The target was the hydrogenase maturation peptidase HycI from Chloroflexota: MPRVAFVGIGNEFNADDCVGPLIARKLAAKLKPRENVLILDAGTAPENFSGTLRKFQPDLVVLIDAVDMEQPVGTIAWLPWDAVEGMDAFTHGLPPSVLGAYLRQELGCEVGILGIQPASLTFDQPPAREVIASVTRMMGRIIKILNYQNY

The starting binder was an antibody Fv, numbered sequentially along each chain: VH: EVQLQQSGPGLVKPSQTLSLTCAISGDSINSASYTWNWIRQSPSRGLEWLGRTFVHYHGYNDYAVSVKSRITINPDTSKNQFSLQLNSVTPEDTAVYYCARVNIGGDSSVPYLALGVWGQGTMVTVSS VL: QAVVTQPASVSGSPGQSITISCTGTSSAIGRSPYISWYQQHPGKAPKLIIYEVSKRPSGISYRFSGSKSGNTASLTISGLQAEDEANYYCSSYSRHISFGGGTKVTVL

In silico complex, binder last:
């Protein structure tokens, strides 16, 4: 079974930029521990988890983040780690393409981005209702996929 | 107290390479929390961001489109400094050049995603 | 990349409040929380006075405040003083950093 790490990235105090941490926490609360699945709430400092990821030895790292794709609010998209290089789409200081390149080099793993289109990233504002609905749908899809793959 | 001290020549001939250095005191250049940036300001233009280096992330560099074919930013962790090289300069590259630090998330005690600490500036004239 | 624009100049009398606008796209301003303001006196490096739309770094007077509505960010200087006469630049942080053209503030 491929080893998969889900890494939630974002600033939970900046409205829809909370989606990464939120999905990670919801997955961790709902999934039974599994040897081949790691779930990390990395917040705004995913670099602090490189040691944890190295010990886990993932085949795939899934970065979960808000991505301004200029799509309807709550749109979910799977993006290659390098397809977003050059886009003014990211909502925190460490671009997923930089982190992705680093992780691929350091760990020899594949990296992908699971993005949700935000409505707002304004400090001290709640996330949009549509974005929360997409978090719930994404979590449900992840759980179903893991179950079908005998994780 | 973090300080950025710039050095380098103030006069460069057209077609040559502009080279500047920014020395860091009170902080380590090799931090996952920061990027190290170059900005310039011309008399006829405002401020222009040129690029940055993510030193902790294997020296990954990110450059402005307008200069990406001519620019190199090199960290030197042993000297706790980083440099700017701009090749094939023309008089349009005449500007005051600044280095600056940006907090990208690892330091909650400083302003986030803003140019919080600046070097003193270096006036560079490109002229025959 | 995103382009942000500012008025060329704003003036006010001592004690008044003035506001400098910074207008851009939805991606540069409207949806972005990473809007900063810099003050620059002649011959000096820029100095950060506002970050994340409305936050003040330590040591910055409460007379400086920031806000955003739609695609326009604003810097307000209340209780205008002679020392506030300077150039003011907004910036938008995204993949790259974009600066406005600057606003010269004159204290009458």
């Amino acid at each position: 079974m491929p080893r998969v790490a889900f890494v939630g990235i974002g600033n939970e105090f900046n409205a829809d930029d909370c989606v990464g941490p939120l999905i990670a926490r919801k997955l961790a609360a709902k999934l039974k521990p599994r040897e081949n699945v790691l779930i990390l709430d990395a917040g705004t400092a995913p670099e602090n988890f490189s040691g944890t990821l190295r010990k886990f030895q993932p085949d795939l790292v899934v970065l979960i983040d808000a991505v301004d794709m200029e799509q309807p609010v709550g749109t979910i998209a799977w993006l290659p780690w390098d397809a977003v290089e050059g886009m003014d789409a990211f909502t925190h200081g460490l671009p997923p393409s930089v982190l992705g390149a680093y992780l691929r080099q350091e760990l020899g793993c594949e990296v992908g981005i699971l993005g949700i289109q935000p409505a707002s990233l304004t400090f001290d504002q709640p996330p949009a209702r549509e974005v929360i609905a997409s978090v719930t749908r994404m979590m449900g899809r992840i759980i179903k996929i893991l179950n079908y793959q005998n994780y | 107290e973090v300080q950025l001290q710039q050095s380098g020549p103030g006069l460069v001939k057209p077609s040559q390479t502009l080279s500047l250095t920014c020395a860091i005191s009170g902080d380590s250049i090799n931090s996952a929390s920061y990027t190290w940036n170059w900005i310039r300001q011309s008399p006829s233009r405002g401020l222009e961001w040129l690029g940055r280096t993510f030193v902790h992330y294997h020296g990954y560099n990110d450059y402005a489109v307008s200069v990406k074919s001519r620019i190199t930013i090199n960290p030197d962790t042993s000297k706790n400094q980083f440099s700017l090289q701009l090749n094939s300069v023309t008089p349009e590259d005449t500007a005051v050049y600044y280095c600056a630090r940006v907090n990208i998330g690892g330091d909650s005690s400083v302003p986030y995603l803003a140019l919080g600490v600046w070097g003193q500036g270096t006036m560079v004239t490109v002229s025959s | 990349q995103a382009v942000v624009t500012q008025p060329a100049s704003v003036s006010g009398s001592p004690g008044q409040s003035i506001t400098i606008s910074c207008t851009g796209t939805s991606s540069a301003i409207g949806r972005s929380p990473y809007i900063s303001w810099y003050q620059q006196h002649p011959g000096k490096a820029p100095k950060l006075i506002i970050y994340e739309v409305s936050k003040r770094p330590s040591g910055i007077s409460y007379r400086f405040s920031g806000s955003k509505s739609g695609n326009t960010a604003s810097l307000t200087i209340s209780g205008l003083q002679a020392e506030d006469e300077a150039n003011y630049y907004c910036s938008s942080y995204s993949r790259h950093i974009s600066f406005g053209g600057g606003t010269k503030v004159t204290v009458l």

The site had a hydrophobic patch, target L94, P95, V98 and Y102, covered by heavy CDR2, while heavy CDR3 lay against target H92 to L94. The light chain met the target's acidic D68 and D88. Nothing was measured; all structures and binding effects were computed predictions.

## Variant 1

The light mutations K55V and R95E replaced a lysine that grazed target F123 and an arginine that rested on target D88, hydrogen-bonding to it through the backbone. Introduced together, they severely compromised predicted affinity. No reliable pose emerged, though glutamate beside an aspartate suggested repulsion.

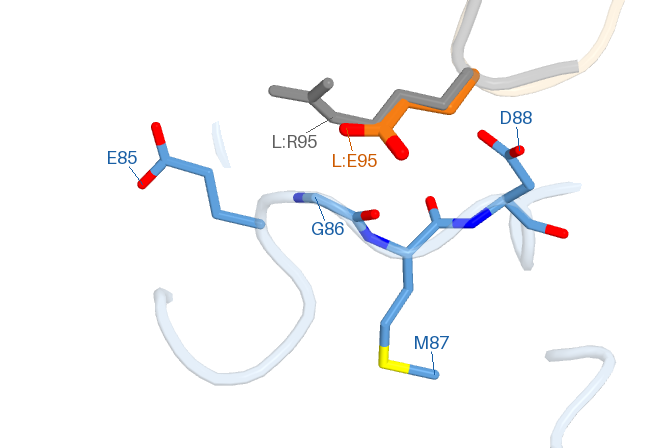
Light R95E overlaid on the earlier pose, with the old side chain gray, the new one orange and target E85 to D88 blue. The close-ups each come from a single predicted structure, whose polar contacts are dashed; a bond that most other predictions lack is treated as absent in the text.

## Variant 2

Heavy H58K removed a histidine that lay against target Y102 and Q105 and hydrogen-bonded to E106; light K55Y changed the peripheral lysine. Given both, the variant was expected to fall far short of the running best. The complex was too uncertain to explain why.

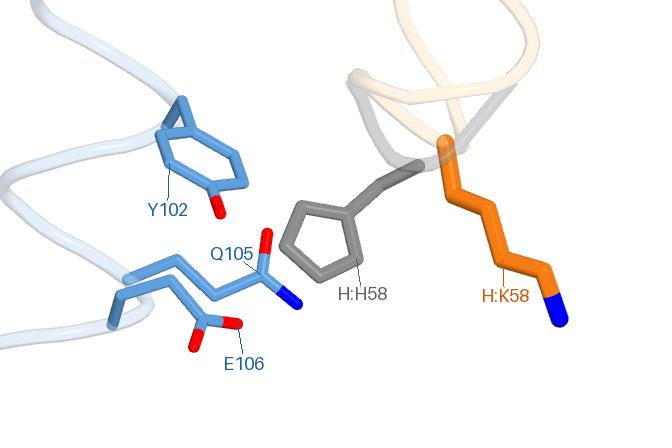
Heavy H58K overlaid on the earlier pose, with target Y102, Q105 and E106.

## Variant 3

Light S27Y enlarged a serine that brushed target D68, and light R95I replaced the arginine on target D88. With these made, the running best was predicted to remain much the better binder. No dependable pose resulted; losing light R95 was again a possible cause.

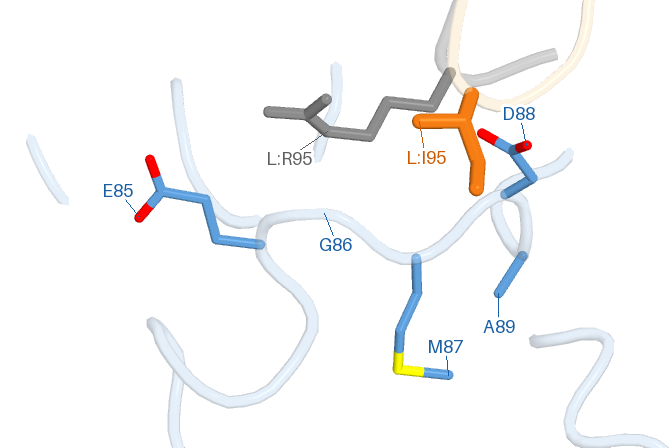
Light R95I overlaid on the earlier pose, with target E85 to A89.

## Variant 4

Heavy Y57V shortened a residue touching target E47, L94, V98 and Y102, while heavy I104N made a contact with target G93 and L94 polar. What they did, basically, was sharply reduce modelled binding. The binder could not be placed reliably, plausibly because hydrophobic cover was lost.

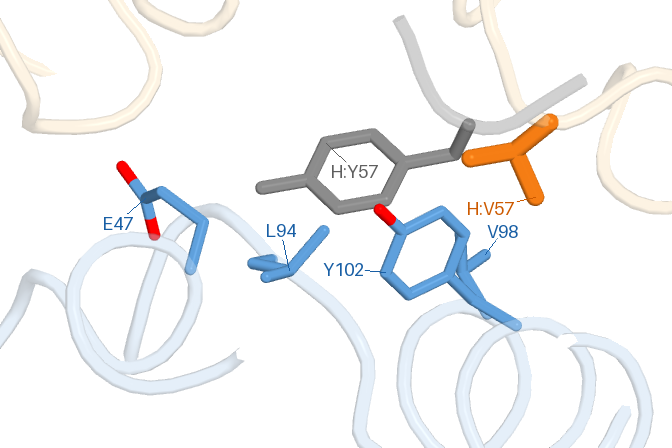
Heavy Y57V overlaid on the earlier pose, with target E47, L94, V98 and Y102.

## Variant 5

Light S27R altered the serine near target D68, and light P33G removed a proline resting on target L121. This variant looked, in prediction, like a better binder and became the running best.

Light R27 formed salt bridges with target D68 and E70, while light G33 only skimmed target L121 and T122. Light E52 and K68 gained hydrogen bonds to target N14 and T122, respectively. Charge complementarity probably helped, though glycine may also have let the loop settle differently.

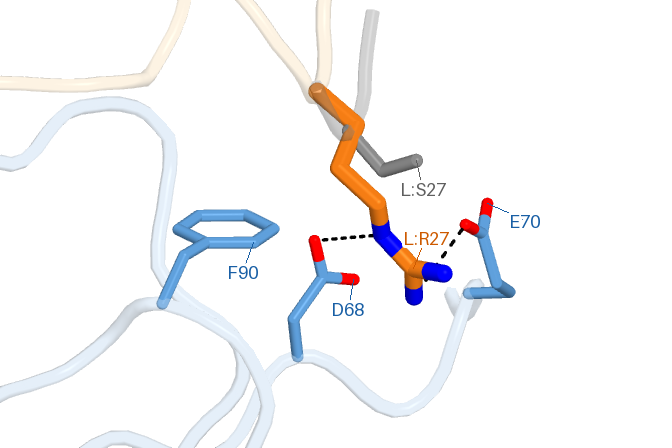
Light S27R with target D68, E70 and F90.

## Variant 6

Heavy H56R and Y60E replaced rings hydrogen-bonded to target Y102 and E85, respectively; the tyrosine also touched target V98. Relative to the running best, they seemed to strongly disfavor the modelled complex. No credible pose remained, but a carboxylate facing target E85 was a likely liability.

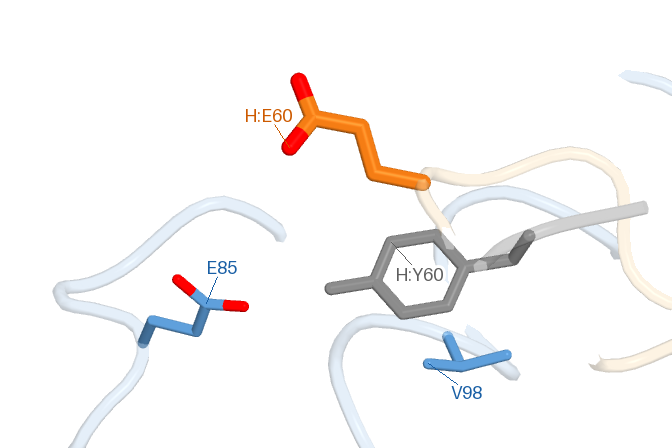
Heavy Y60E overlaid on the earlier pose, with target E85 and V98.

## Variant 7

Heavy H58L replaced the histidine, now hydrogen-bonded to target Q105 and E106, and light R31L an arginine bridging target D68 and E70. Introduced into the binder, they roughly conserved predicted affinity and were not kept. Heavy L58 lay against target A101, Y102 and Q105, and light L31 retained the backbone bond to target L121. Packing may have offset the lost polar contacts.

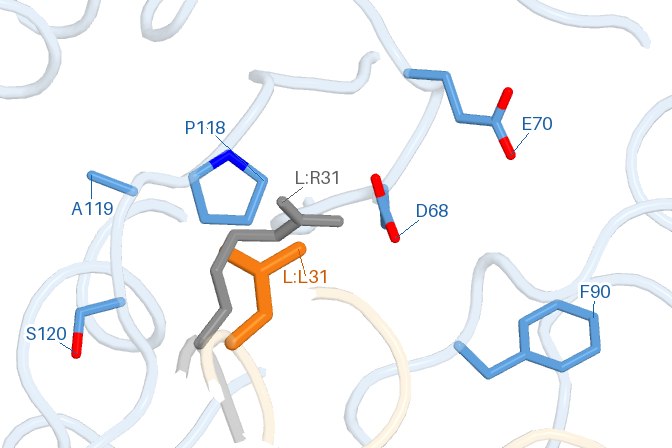
Light R31L with target D68, E70, A119 and S120.

## Variant 8

Light R27S and R31Y removed both arginines paired with target D68 and E70. Given these mutations, binding was expected to fall far below the running best. The serine made no lasting contact, and the tyrosine only grazed target A119 to T122, suggesting that the loop had lost its electrostatic anchor.

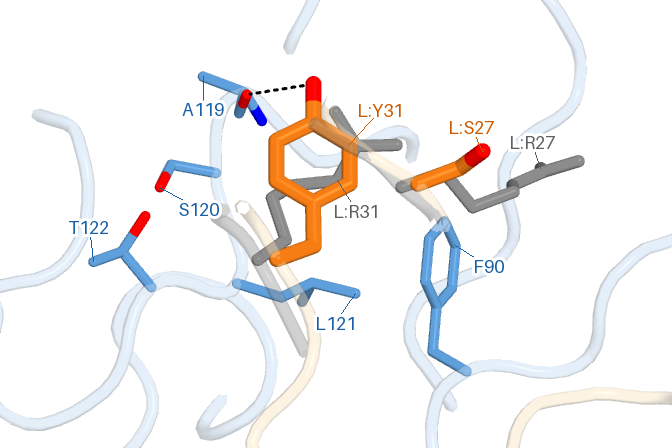
Light R31Y and R27S near target F90 and A119 to T122, with the old binder overlaid on the new pose.

## Variant 9

Light R27S again removed an arginine from target D68 and E70, now alongside light H96R at a position without steady contact. With this pair, the running best was predicted to stay the better binder. Light R96 scarcely reached target E85, and light R31 lost its bridge to target E70. Charge added elsewhere apparently did not compensate.

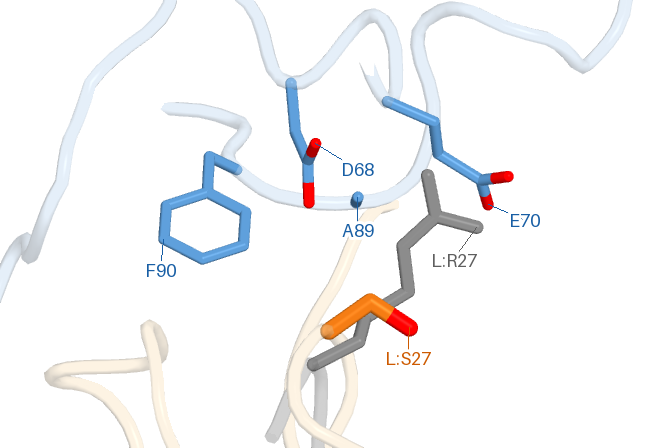
Light R27S with target D68, E70 and A89.

## Variant 10

Heavy H58L replaced the histidine on target Q105 and E106, and light R27T the arginine on target D68 and E70. Their net effect was to reduce computed binding. The leucine packed as in variant 7, where it was tolerated, so suspicion fell on the threonine, which hardly reached the acids.

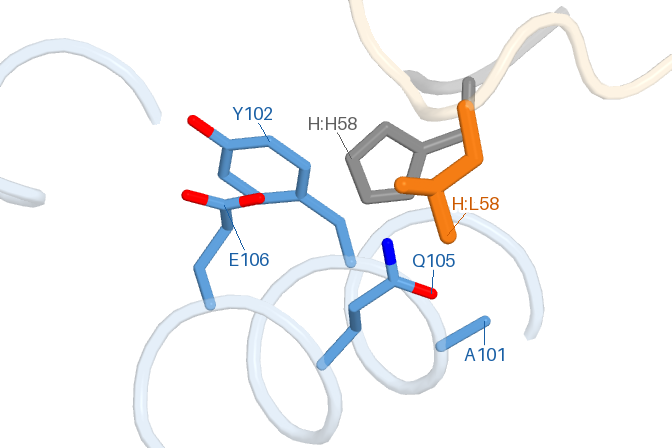
Heavy H58L with target A101, Y102, Q105 and E106.

## Variant 11

Heavy G116A changed a noncontacting residue, and light R31Y an arginine bridging target D68 and E70. The modelled variant looked neither better nor worse than the running best and was set aside. The tyrosine hydrogen-bonded to target D68 and kept the backbone bond to target L121. Comparison with variant 8 suggested that light R27 made this exchange affordable.

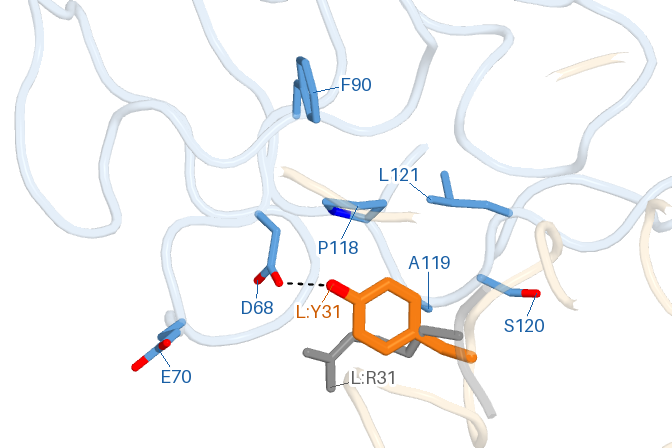
Light R31Y with target D68, E70, S120 and L121.

## Variant 12

Heavy F54Y added a hydroxyl to the ring on target L94, P95 and V98, and heavy G105S replaced a glycine just touching target T44. Relative to the running best, they seemed to favor the predicted complex, and both were carried forward.

The ring kept its partners, while heavy S105 hydrogen-bonded to target E47. Next to it, heavy G106 made a backbone bond with target T44, and heavy D107 bonded to target N48, although some light-chain polar contacts lapsed. A better-secured heavy CDR3 was the likely explanation, but neither mutation was tested alone.

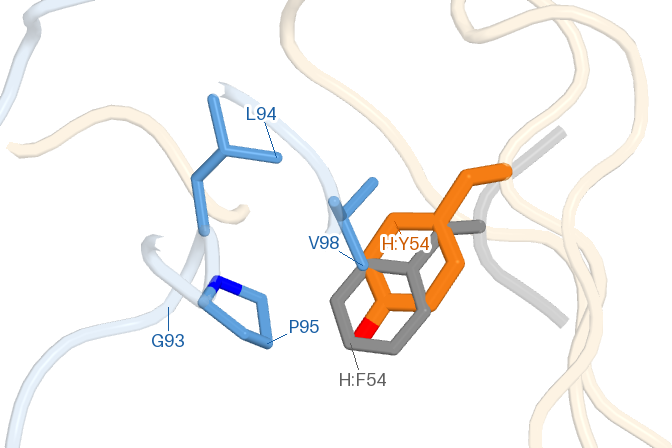
Heavy F54Y with target G93, L94, P95 and V98.

## Variant 13

Light S94T modified a serine hydrogen-bonded to target D88, and light H96R a histidine with no stable partner. Once introduced, they left predicted affinity about the same and were not retained. Threonine preserved the bond, while arginine only brushed target G86 and D88.

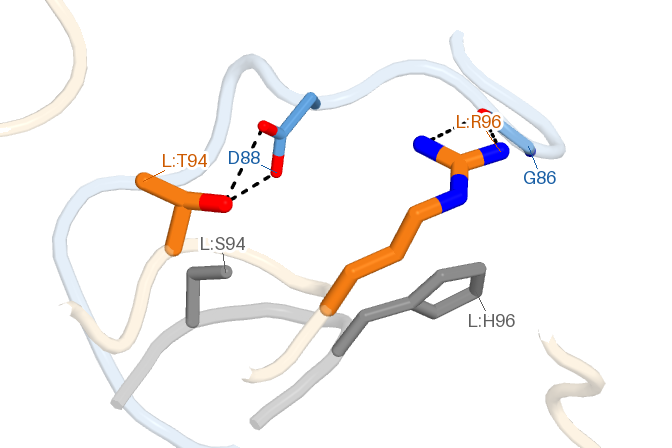
Light S94T and H96R with target G86 and D88.

## Variant 14

Heavy L113F enlarged a leucine on target G93. Light R95E reversed the charge of a residue now salt-bridged to target E85 and touching target D88 and P95. Given both, the variant was expected to trail the running best by a wide margin.

The phenylalanine spread over target T91 to G93. The glutamate kept the backbone bond to target D88 but lost the salt bridge. Repulsion was plausible, echoing variant 1, though the bulkier ring could have contributed.

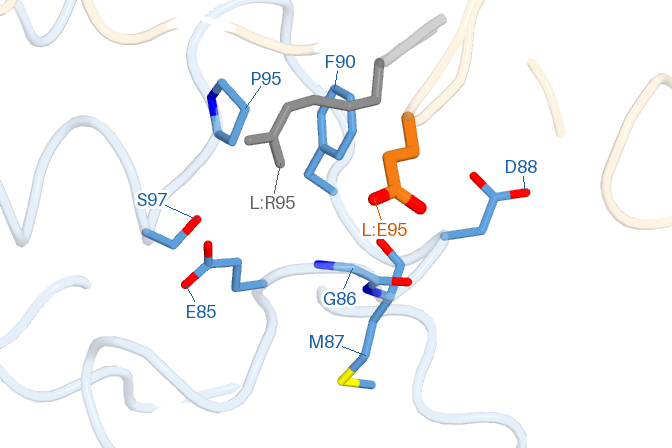
Light R95E with target E85, D88, F90 and P95.

## Variant 15

Heavy L113N replaced the leucine on target G93, and light R27S the arginine now bridging only target D68. With these in place, the running best was matched in predicted binding and stayed unchanged. The serine lost contact, but the asparagine hydrogen-bonded to the backbone of target G93. That bond, or those gained in variant 12, may have made light R27 less necessary.

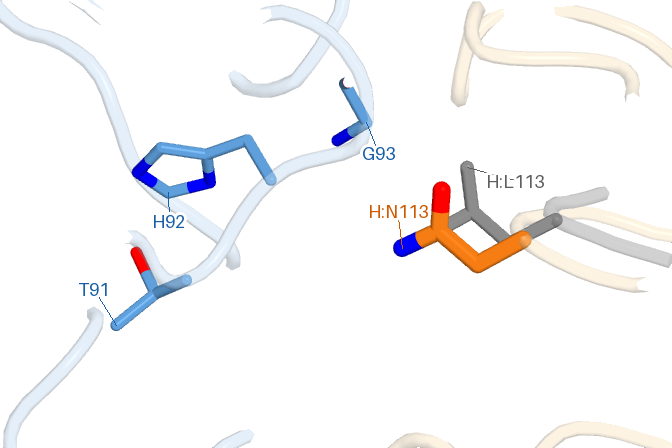
Heavy L113N with target T91, H92 and G93.

## Variant 16

Heavy T35S changed a residue without persistent target contact, and light S94T revisited the serine on target D88. Essentially, they left modelled binding as it was and were not adopted. Threonine again kept the hydrogen bond, and its extra packing brought no evident benefit.

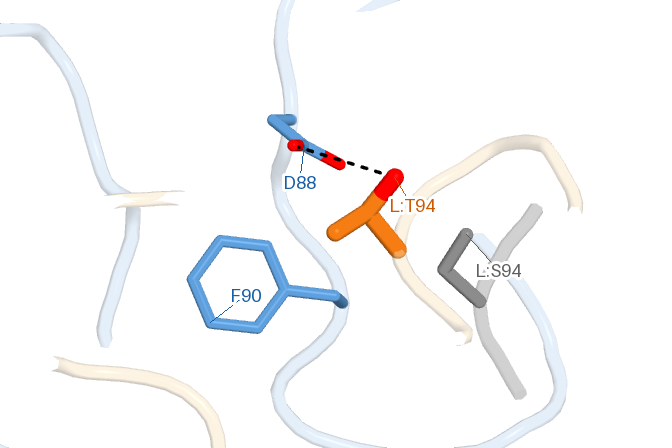
Light S94T with target D88 and F90.

## The final design

The overall best was variant 12, carrying light S27R and P33G with heavy F54Y and G105S: VH: EVQLQQSGPGLVKPSQTLSLTCAISGDSINSASYTWNWIRQSPSRGLEWLGRTYVHYHGYNDYAVSVKSRITINPDTSKNQFSLQLNSVTPEDTAVYYCARVNISGDSSVPYLALGVWGQGTMVTVSS VL: QAVVTQPASVSGSPGQSITISCTGTSRAIGRSGYISWYQQHPGKAPKLIIYEVSKRPSGISYRFSGSKSGNTASLTISGLQAEDEANYYCSSYSRHISFGGGTKVTVL

It was predicted to bind far better than the start, with moderate confidence in its interface.

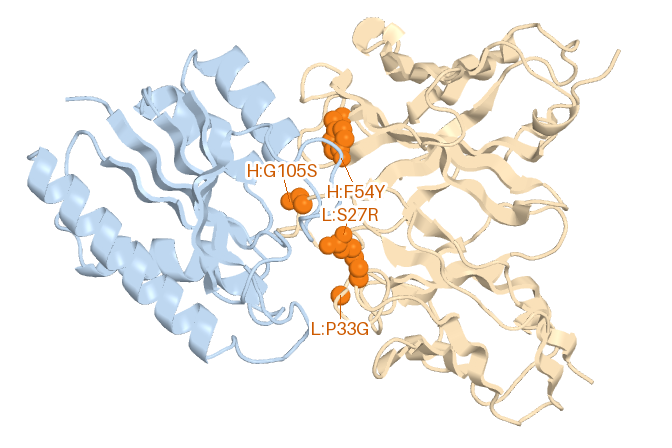
The final complex, with the target pale blue, the binder pale orange and side chains differing from the start as orange spheres.

## What the target wanted

The predictions favored aromatics at heavy 54, 57 and 60 over the target's hydrophobic patch, and a small hydrogen-bond donor at heavy 105 facing target E47. On the light chain, they favored arginine at 95 beside target E85 and D88, serine or threonine at 94, and arginine near target D68, at 27 (gained along with glycine at 33), 31 or both. Heavy 58 tolerated leucine, and heavy 113 asparagine.

They disfavored designs that removed both light CDR1 arginines, replaced light R95, put glutamate at heavy 60, or stripped hydrophobic bulk from heavy 57 and 104. Because mutations always came in pairs, each single-position preference remained an inference.